# Nanobody substitutions against a bacterial DUF3795 domain-containing protein

Target, a bacterial DUF3795 domain-containing protein: MAKNIACCGLDCDECLAYKATVSNSDELRKQTADQWSKMFNGNIEPETINCLGCKSEVLFSHCNVCEIRKCSLDKGLDNCGKCSQFSCETVEGVLQHAPEARVNLERIKNFQ

Starting nanobody: QVQLQESGGGLVQAGGSLRLSCAASGRTSSLEIMGWFRQAPGKEREFVATVVVRSDPLVYADFVKGRFTLSRDNAKNMVYLQMNSLKPEDTAVYYCGAATRYYYNYGRRLEYYWGQGTQVTVSS

The two are predicted to dock like this:
């Protein structure tokens, strides 16, 4: 059962950035930076690949502008599975491409 | 700016147990990760187990799952590694590692600090 769930339902334990951060793996940081540089048409430096989760003080820069994170935090929710409006159009932007995130949030919703 | 002090290493027979301790002191207010890494002769330092200090998830390397347990004393910035069912391949210098956050340009970065290491030797 996934225990480290982002606001959007993604499993941080499966995220390369989170893995790189918690294991202090320069190899994983380089791998992540290379992949994300291609994905976002940018030049992401390995030393910026740090993330300890949506609610932490250590975030990759994209997380600071994430609409789902902002909404969840503004409502005082751990994740969108605890939201009475689940699954709104905003979170569907992620869930349509991440079926595992949907499973995680639906499980959380069902255990409330 | 963070000092780390390990203890608890030693010589133990295969199948035995050891408990490592690490205390962090100094500027600990921005401490985000504490845990254990190890380095066997001729090998690179490898991840063993860490805890994310502010949210408490424990993370283990695949090779130690089920045999080692990380725990911590929040009040004293201490972490412990209970190592059970030790094998000769666990022989290494075990380093306490800690990461503190700081800001650089447009993001948050981590700076890593290391203890002096404590030797763990597992005889067959």
């Amino acid at each position: 059962m996934a225990k480290n769930i982002a606001c959007c339902g993604l499993d941080c334990d499966e995220c390369l950035a989170y893995k790189a951060t918690v294991s202090n793996s320069d190899e994983l940081r380089k791998q992540t930076a290379d992949q994300w540089s291609k994905m976002f048409n940018g030049n992401i430096e390995p030393e910026t690949i740090n993330c300890l989760g949506c609610k932490s003080e250590v975030l990759f820069s994209h997380c600071n502008v994430c609409e789902i994170r902002k909404c969840s935090l503004d409502k005082g929710l751990d994740n969108c599975g605890k939201c009475s409006q689940f699954s709104c159009e905003t979170v569907e932007g992620v869930l349509q491409h991440a079926p595992e995130a949907r499973v995680n949030l639906e499980r959380i919703k069902n255990f409330q | 700016q963070v000092q780390l002090q390990e203890s608890g290493g030693g010589l133990v027979q295969a199948g035995g147990s050891l408990r490592l301790s690490c205390a962090a002191s100094g500027r600990t207010s921005s401490l985000e990760i504490m845990g254990w890494f190890r380095q066997a002769p001729g090998k690179e330092r490898e991840f063993v187990a860490t805890v994310v200090v502010r949210s408490d998830p424990l993370v283990y390397a695949d090779f130690v799952k089920g045999r080692f347990t990380l725990s911590r004393d929040n009040a004293k910035n201490m972490v412990y590694l209970q190592m059970n069912s030790l094998k000769p391949e666990d022989t290494a210098v075990y380093y306490c590692g800690a990461a503190t956050r700081y800001y650089y340009n447009y993001g948050r970065r981590l700076e890593y600090y290391w203890g002096q290491g404590t030797q763990v030797t597992v005889s067959s």

The site on the target combined helical residues, including D13, Y18 and T21 to S23, with loop residues such as N4, N24, N50, L52 and K55 to V58. At the start, the nanobody's CDR1 rested against target T21, L52 and V58, and CDR2 met V22 and L52. Framework residues lay along target S23 and N24, while CDR3 reached from T21 to E57.

Every structure and binding effect here was computed rather than measured. Numbering is sequential along each chain, not by an antibody scheme. All substitutions are in the nanobody, and "the parent" means the best design at that point.

## P57H

P57H was predicted to improve binding. The CDR2 proline had only grazed target Y18, whereas histidine lay against target N4 and Y18 and hydrogen-bonded to D13 and Y18. A ring that can both stack and form polar bonds probably suited this mixed patch. The mutant became the parent.

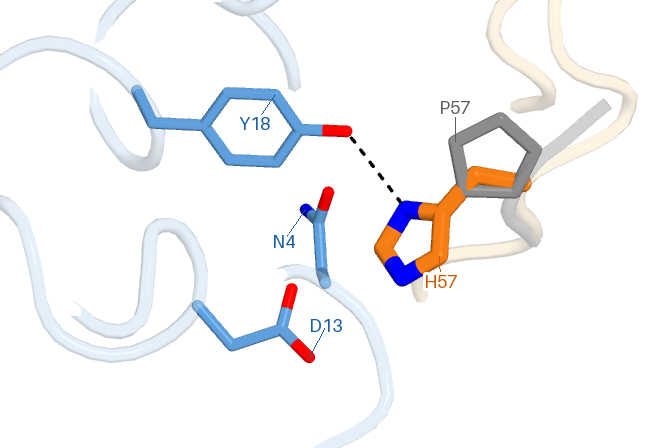
P57H beside target N4, D13 and Y18, with the old side chain gray, the new one orange and target residues blue. Dashes in these pictures mark polar contacts in a single prediction; only those that persist from model to model count as bonds in the text.

## R108W and Y112N

Predicted binding was unchanged by this CDR3 pair. Tryptophan gave up arginine's salt bridge with target E57, but kept a hydrogen bond to its backbone and reached target N50 and V58. Asparagine traded tyrosine's bond to the target T21 backbone for one to N24. Gains and losses may have cancelled, and the parent stayed.

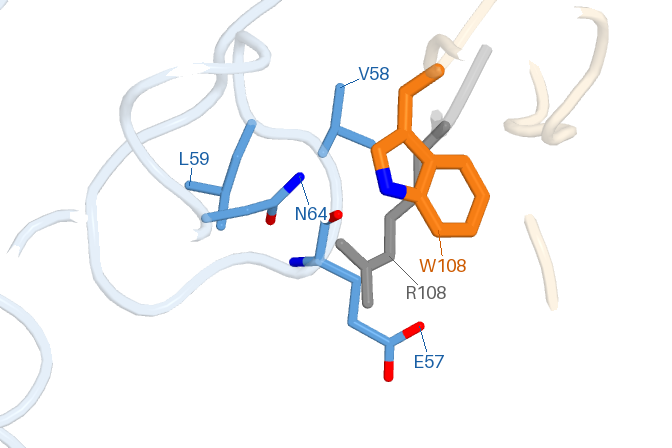
R108W with target E57, V58, L59 and N64.

## T50V

T50V ranked level with the parent and was not kept. The CDR2 threonine had hydrogen-bonded to the backbone of target V22, and the similarly shaped valine made a nonpolar contact with that residue instead. The hydroxyl therefore seemed replaceable.

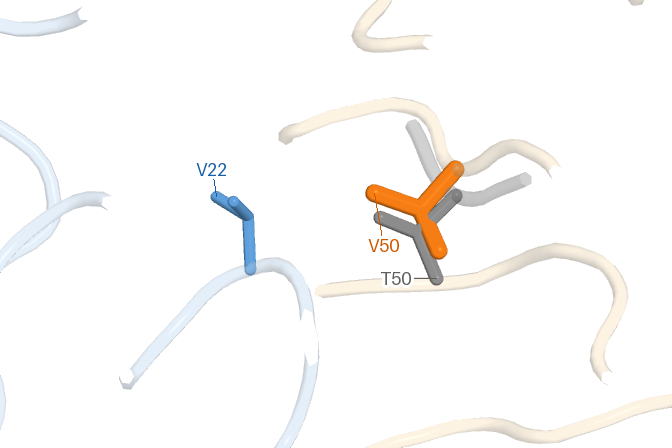
T50V next to target V22.

## R108Y and Y112W

This mutant came out ahead in the prediction. Tyrosine stayed against target E57, though without arginine's salt bridge or backbone hydrogen bond. Tryptophan lost the old bond to target T21, but both covered N24 and hydrogen-bonded to it, as an indole's broad face and NH allow. Neither substitution was tried alone, so the credit belongs to the pair. Both were carried forward.

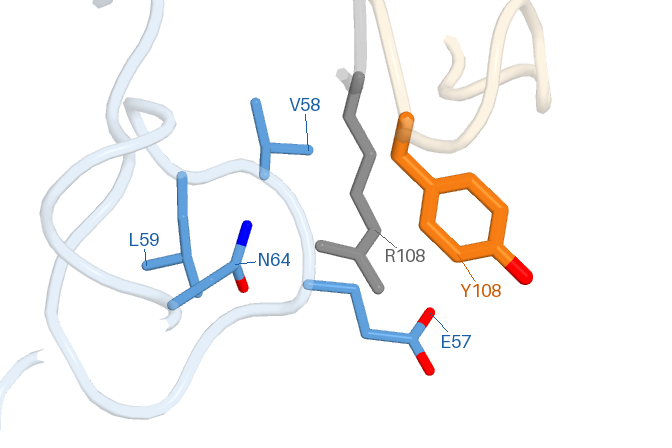
R108Y with target E57, V58, L59 and N64.

## L110F

L110F reduced predicted binding. The CDR3 leucine had touched just target V58, while phenylalanine spread across T21, N50, L52 and V58. The wider contact did not explain the drop, though the ring may have crowded its neighbors, since nanobody E32 lost touch with target V58. Leucine stayed.

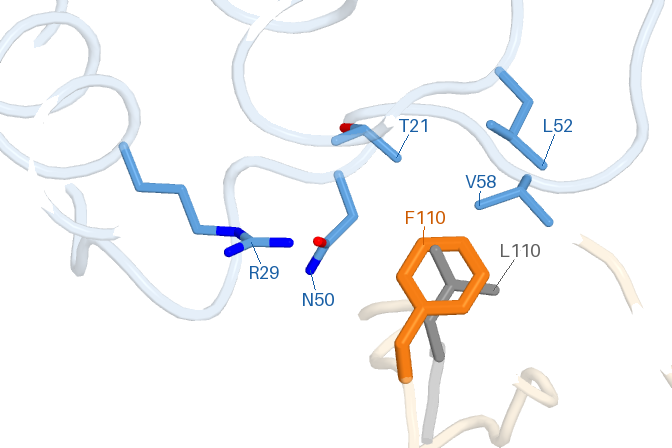
L110F among target T21, R29, N50, L52 and V58.

## V59E

The prediction did not separate V59E from the parent, which was retained. Like the CDR2 valine, glutamate leaned on target V22, but it brought a negative charge near target D13, and nanobody H57 lost its hydrogen bond to target Y18. Any repulsion was apparently too mild to matter.

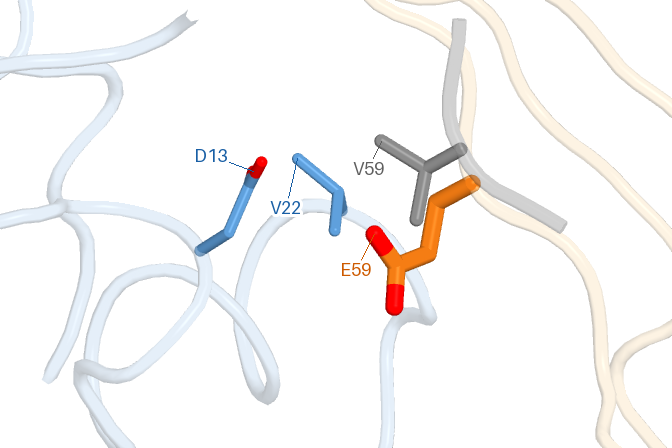
V59E near target D13 and V22.

## I33Y

I33Y ranked far lower and was dropped. The CDR1 isoleucine had sat against target T21 and L52. Tyrosine kept L52 and shifted to V22, hydrogen-bonding to its backbone. Meanwhile, nanobody T50 lost its own bond to that backbone, and H57 lost its bond to target D13. The large ring probably disturbed the fit of CDR2.

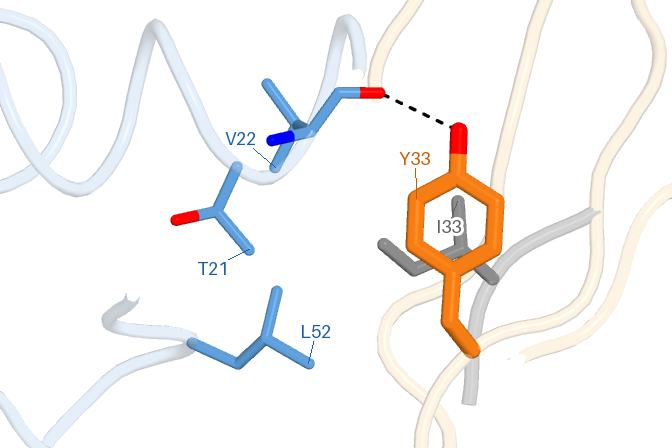
I33Y with target T21, V22 and L52.

## E32F

With E32F, predicted binding held steady. The CDR1 glutamate had touched target L52 and V58 while sitting near the like-charged E57. Phenylalanine removed that repulsion and lay against target E57 and V58, but nanobody R101 lost its salt bridge to E57 and other CDR3 contacts shifted. These effects may have offset each other, and glutamate was retained.

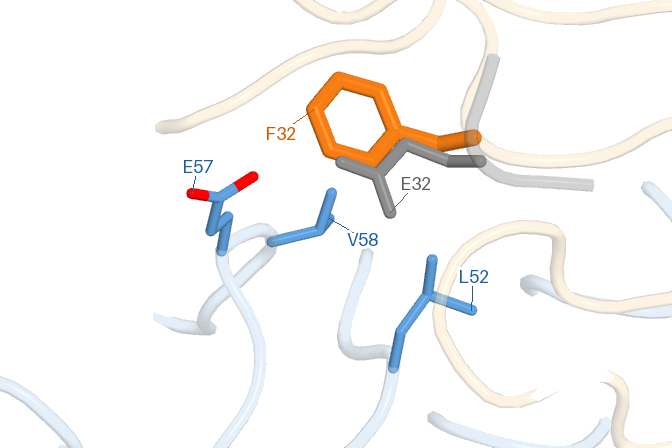
E32F beside target L52, E57 and V58.

## I33L and T50P

Together, I33L and T50P ranked about the same as the parent. Leucine preserved isoleucine's contacts with target T21 and L52 and added V22. Proline, like valine earlier, replaced threonine's hydrogen bond with a nonpolar contact to target V22. Modestly sized hydrophobic residues seemed acceptable at both positions, but neither substitution was kept.

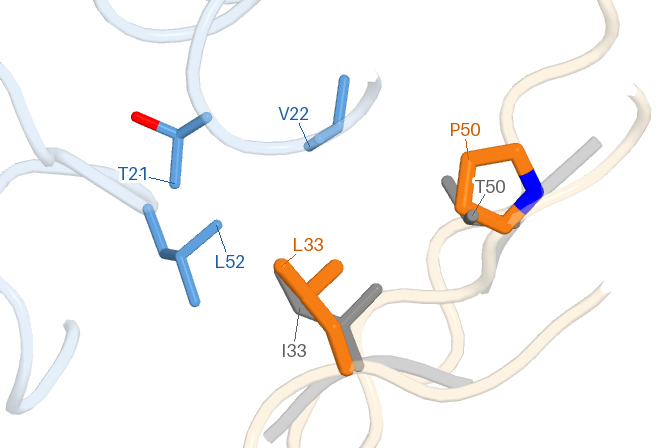
I33L and T50P with target T21, V22 and L52.

## H57L and Y108F

This pair made no clear difference to predicted binding, so the parent stood. Leucine touched target N4 but lacked histidine's links to D13 and Y18. Phenylalanine met target E57 just as tyrosine had. Unless one substitution compensated for the other, neither histidine's hydrogen bonds nor tyrosine's hydroxyl was essential.

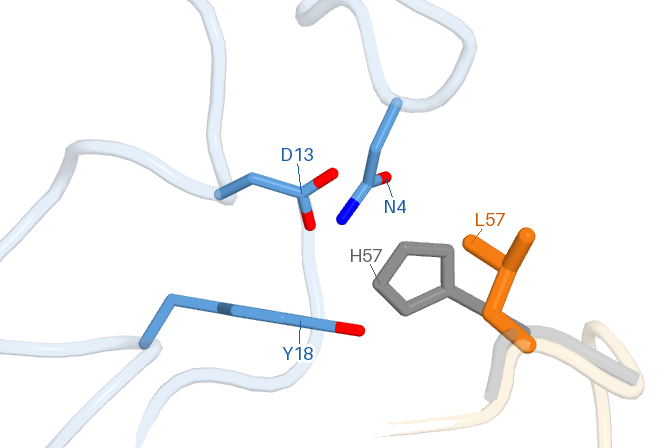
H57L near target N4, D13 and Y18.

## T50K

T50K was predicted to impair binding severely and was discarded. Threonine had bonded to the target V22 backbone, but with lysine the complex could not be modelled reliably, leaving no new contacts to read. Since valine and proline had been tolerated, a long, charged side chain probably did not fit this space.

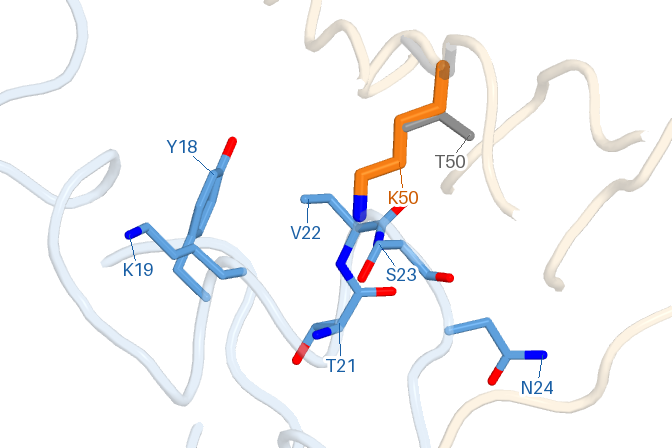
T50K laid onto the parent's pose, with target Y18, K19 and T21 to N24.

## R54I

Predicted binding improved with R54I. The CDR2 arginine had touched target S56 and formed a salt bridge with E57. Isoleucine lost the bridge but nestled against target K55 and S56. Elsewhere, nanobody L110 gained target L52, and I33 moved from target T21 to V22. A compact hydrophobic group may have seated the loop better than a flexible, charged one. This mutant became the parent.

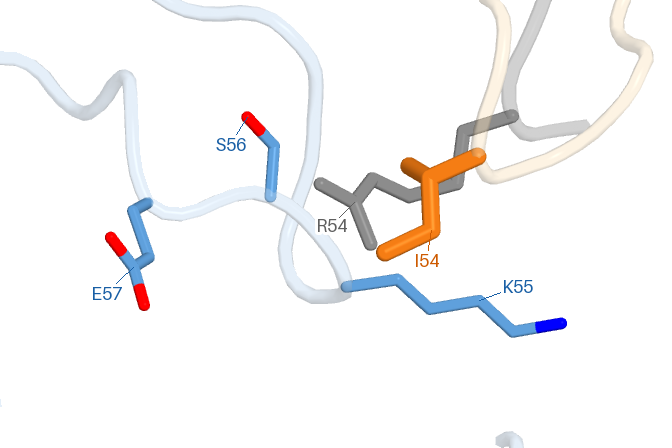
R54I beside target K55, S56 and E57.

## W112L

W112L came out far behind in the prediction. Leucine still touched target N24 but could not replace tryptophan's hydrogen bond to it, and nanobody H57 and L110 lost interactions too. Tyrosine, asparagine and tryptophan had each formed a hydrogen bond from this position, suggesting that a polar group mattered here. Tryptophan stayed.

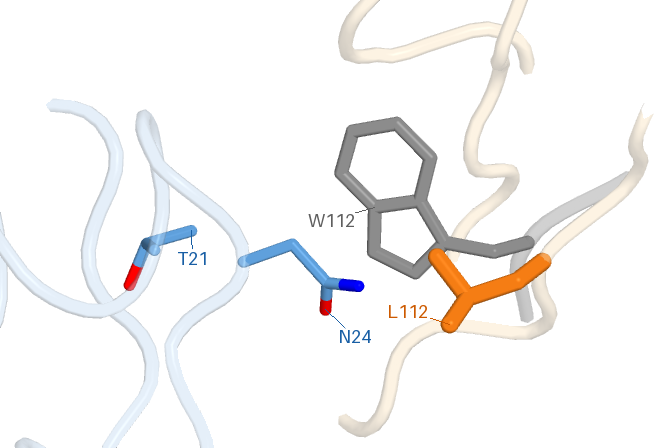
W112L with target T21 and N24.

## H57Q and Y108K

The H57Q and Y108K mutant ranked lower and was set aside. Glutamine kept target N4 but lost histidine's contact and hydrogen bond with Y18. Lysine formed a salt bridge and a backbone hydrogen bond with target E57, while giving up tyrosine's contact with V58. Either substitution could have caused the decline. Because losing target Y18 had been tolerated in the H57L mutant, the missing ring at 108 was a plausible suspect.

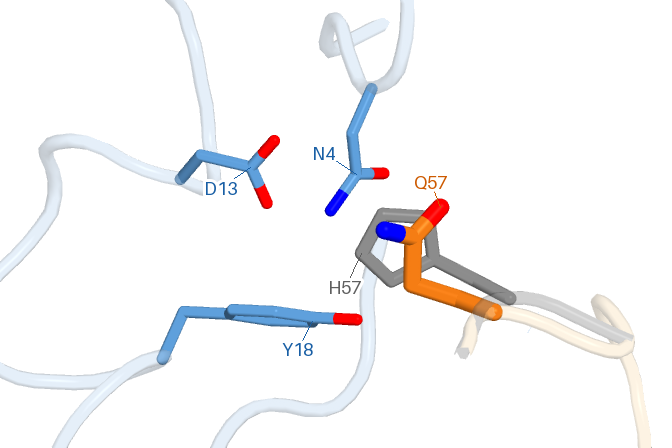
H57Q near target N4, D13 and Y18.

## I33A and L110I

These two substitutions left predicted binding where it was and were not adopted. Alanine had no stable contact with the target, whereas isoleucine had touched V22 and L52. At nanobody position 110, the new isoleucine kept target V58 and exchanged L52 for T21. Shrinking residue 33 appeared far easier to accommodate than enlarging it, at least in this pairing.

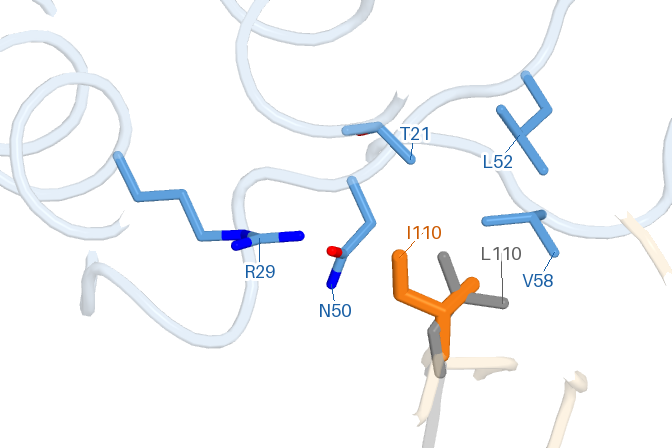
L110I among target T21, R29, N50, L52 and V58.

## G107R

G107R ranked alongside the parent, which remained in place. The CDR3 glycine had made no lasting contact, and arginine only brushed target T48 and S61. The position probably lay too far toward the edge of the interface to contribute.

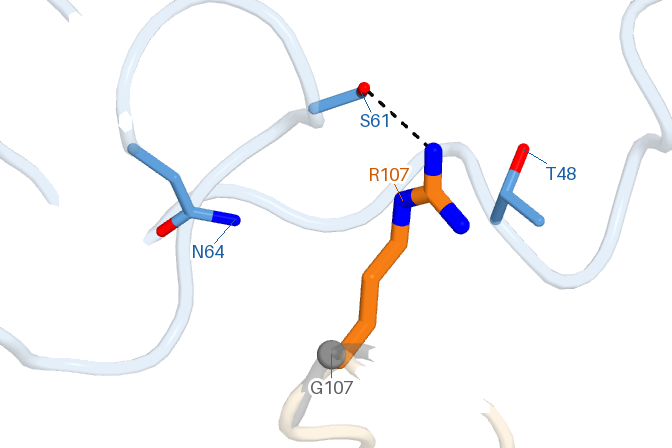
G107R near target T48, S61 and N64.

## E32Y and Y108W

Predicted binding was essentially unchanged for E32Y with Y108W. Tyrosine at 32 kept glutamate's contact with target V58 and added a hydrogen bond to E57. Tryptophan at 108 left target E57 and V58, making a backbone hydrogen bond to N50. New polar links to target E45 appeared, but nanobody I54 lost target K55 and L110 lost L52. The exchange looked roughly even, and the parent was kept.

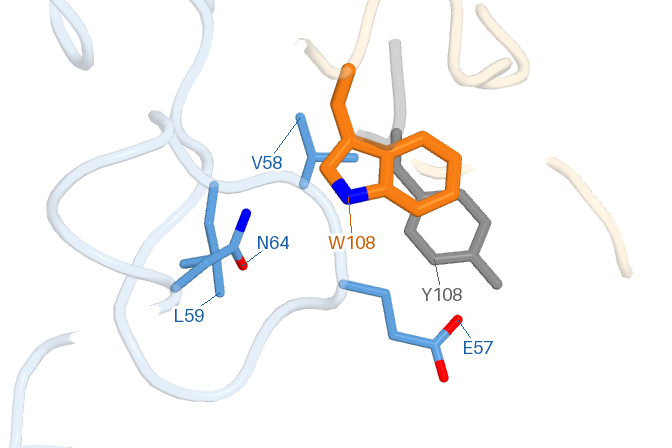
Y108W with target E57, V58, L59 and N64.

## The resulting design and what the target favors

The best design carried R54I, P57H, R108Y and Y112W. It ranked far higher than the starting nanobody, and its interface was predicted with moderate confidence.

Final nanobody: QVQLQESGGGLVQAGGSLRLSCAASGRTSSLEIMGWFRQAPGKEREFVATVVVISDHLVYADFVKGRFTLSRDNAKNMVYLQMNSLKPEDTAVYYCGAATRYYYNYGYRLEWYWGQGTQVTVSS

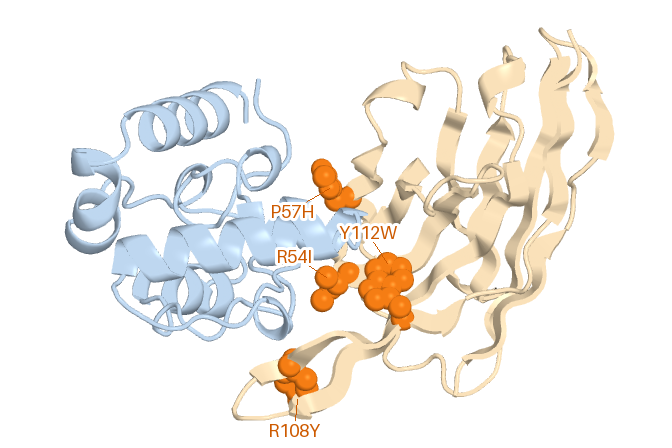
The final complex, with the target pale blue, the nanobody pale orange and side chains that differ from the start as orange spheres.

The predictions favored close, largely uncharged contact with target V22, L52 and K55 to V58, supported by a hydrogen bond near N24. Nanobody position 112 did best with tryptophan, which could both cover that asparagine and bond to it. Position 108 appeared to suit an aromatic ring near target E57 and V58, though this rested on paired substitutions. Isoleucine was preferred to arginine at 54. Histidine at 57 outperformed proline against target N4 and Y18, although its hydrogen bonds seemed dispensable.

Nanobody positions 33, 50 and 110 favored small or medium side chains, aliphatic ones or threonine at 50, while 32, 59 and 107 tolerated the changes tried. The predictions argued against aromatic bulk at 33 or 110, lysine at 50 and a purely aliphatic residue at 112. They also gave little reason to chase target E57 with positive charge at 54 or 108, since the design advanced in both steps that gave up those salt bridges.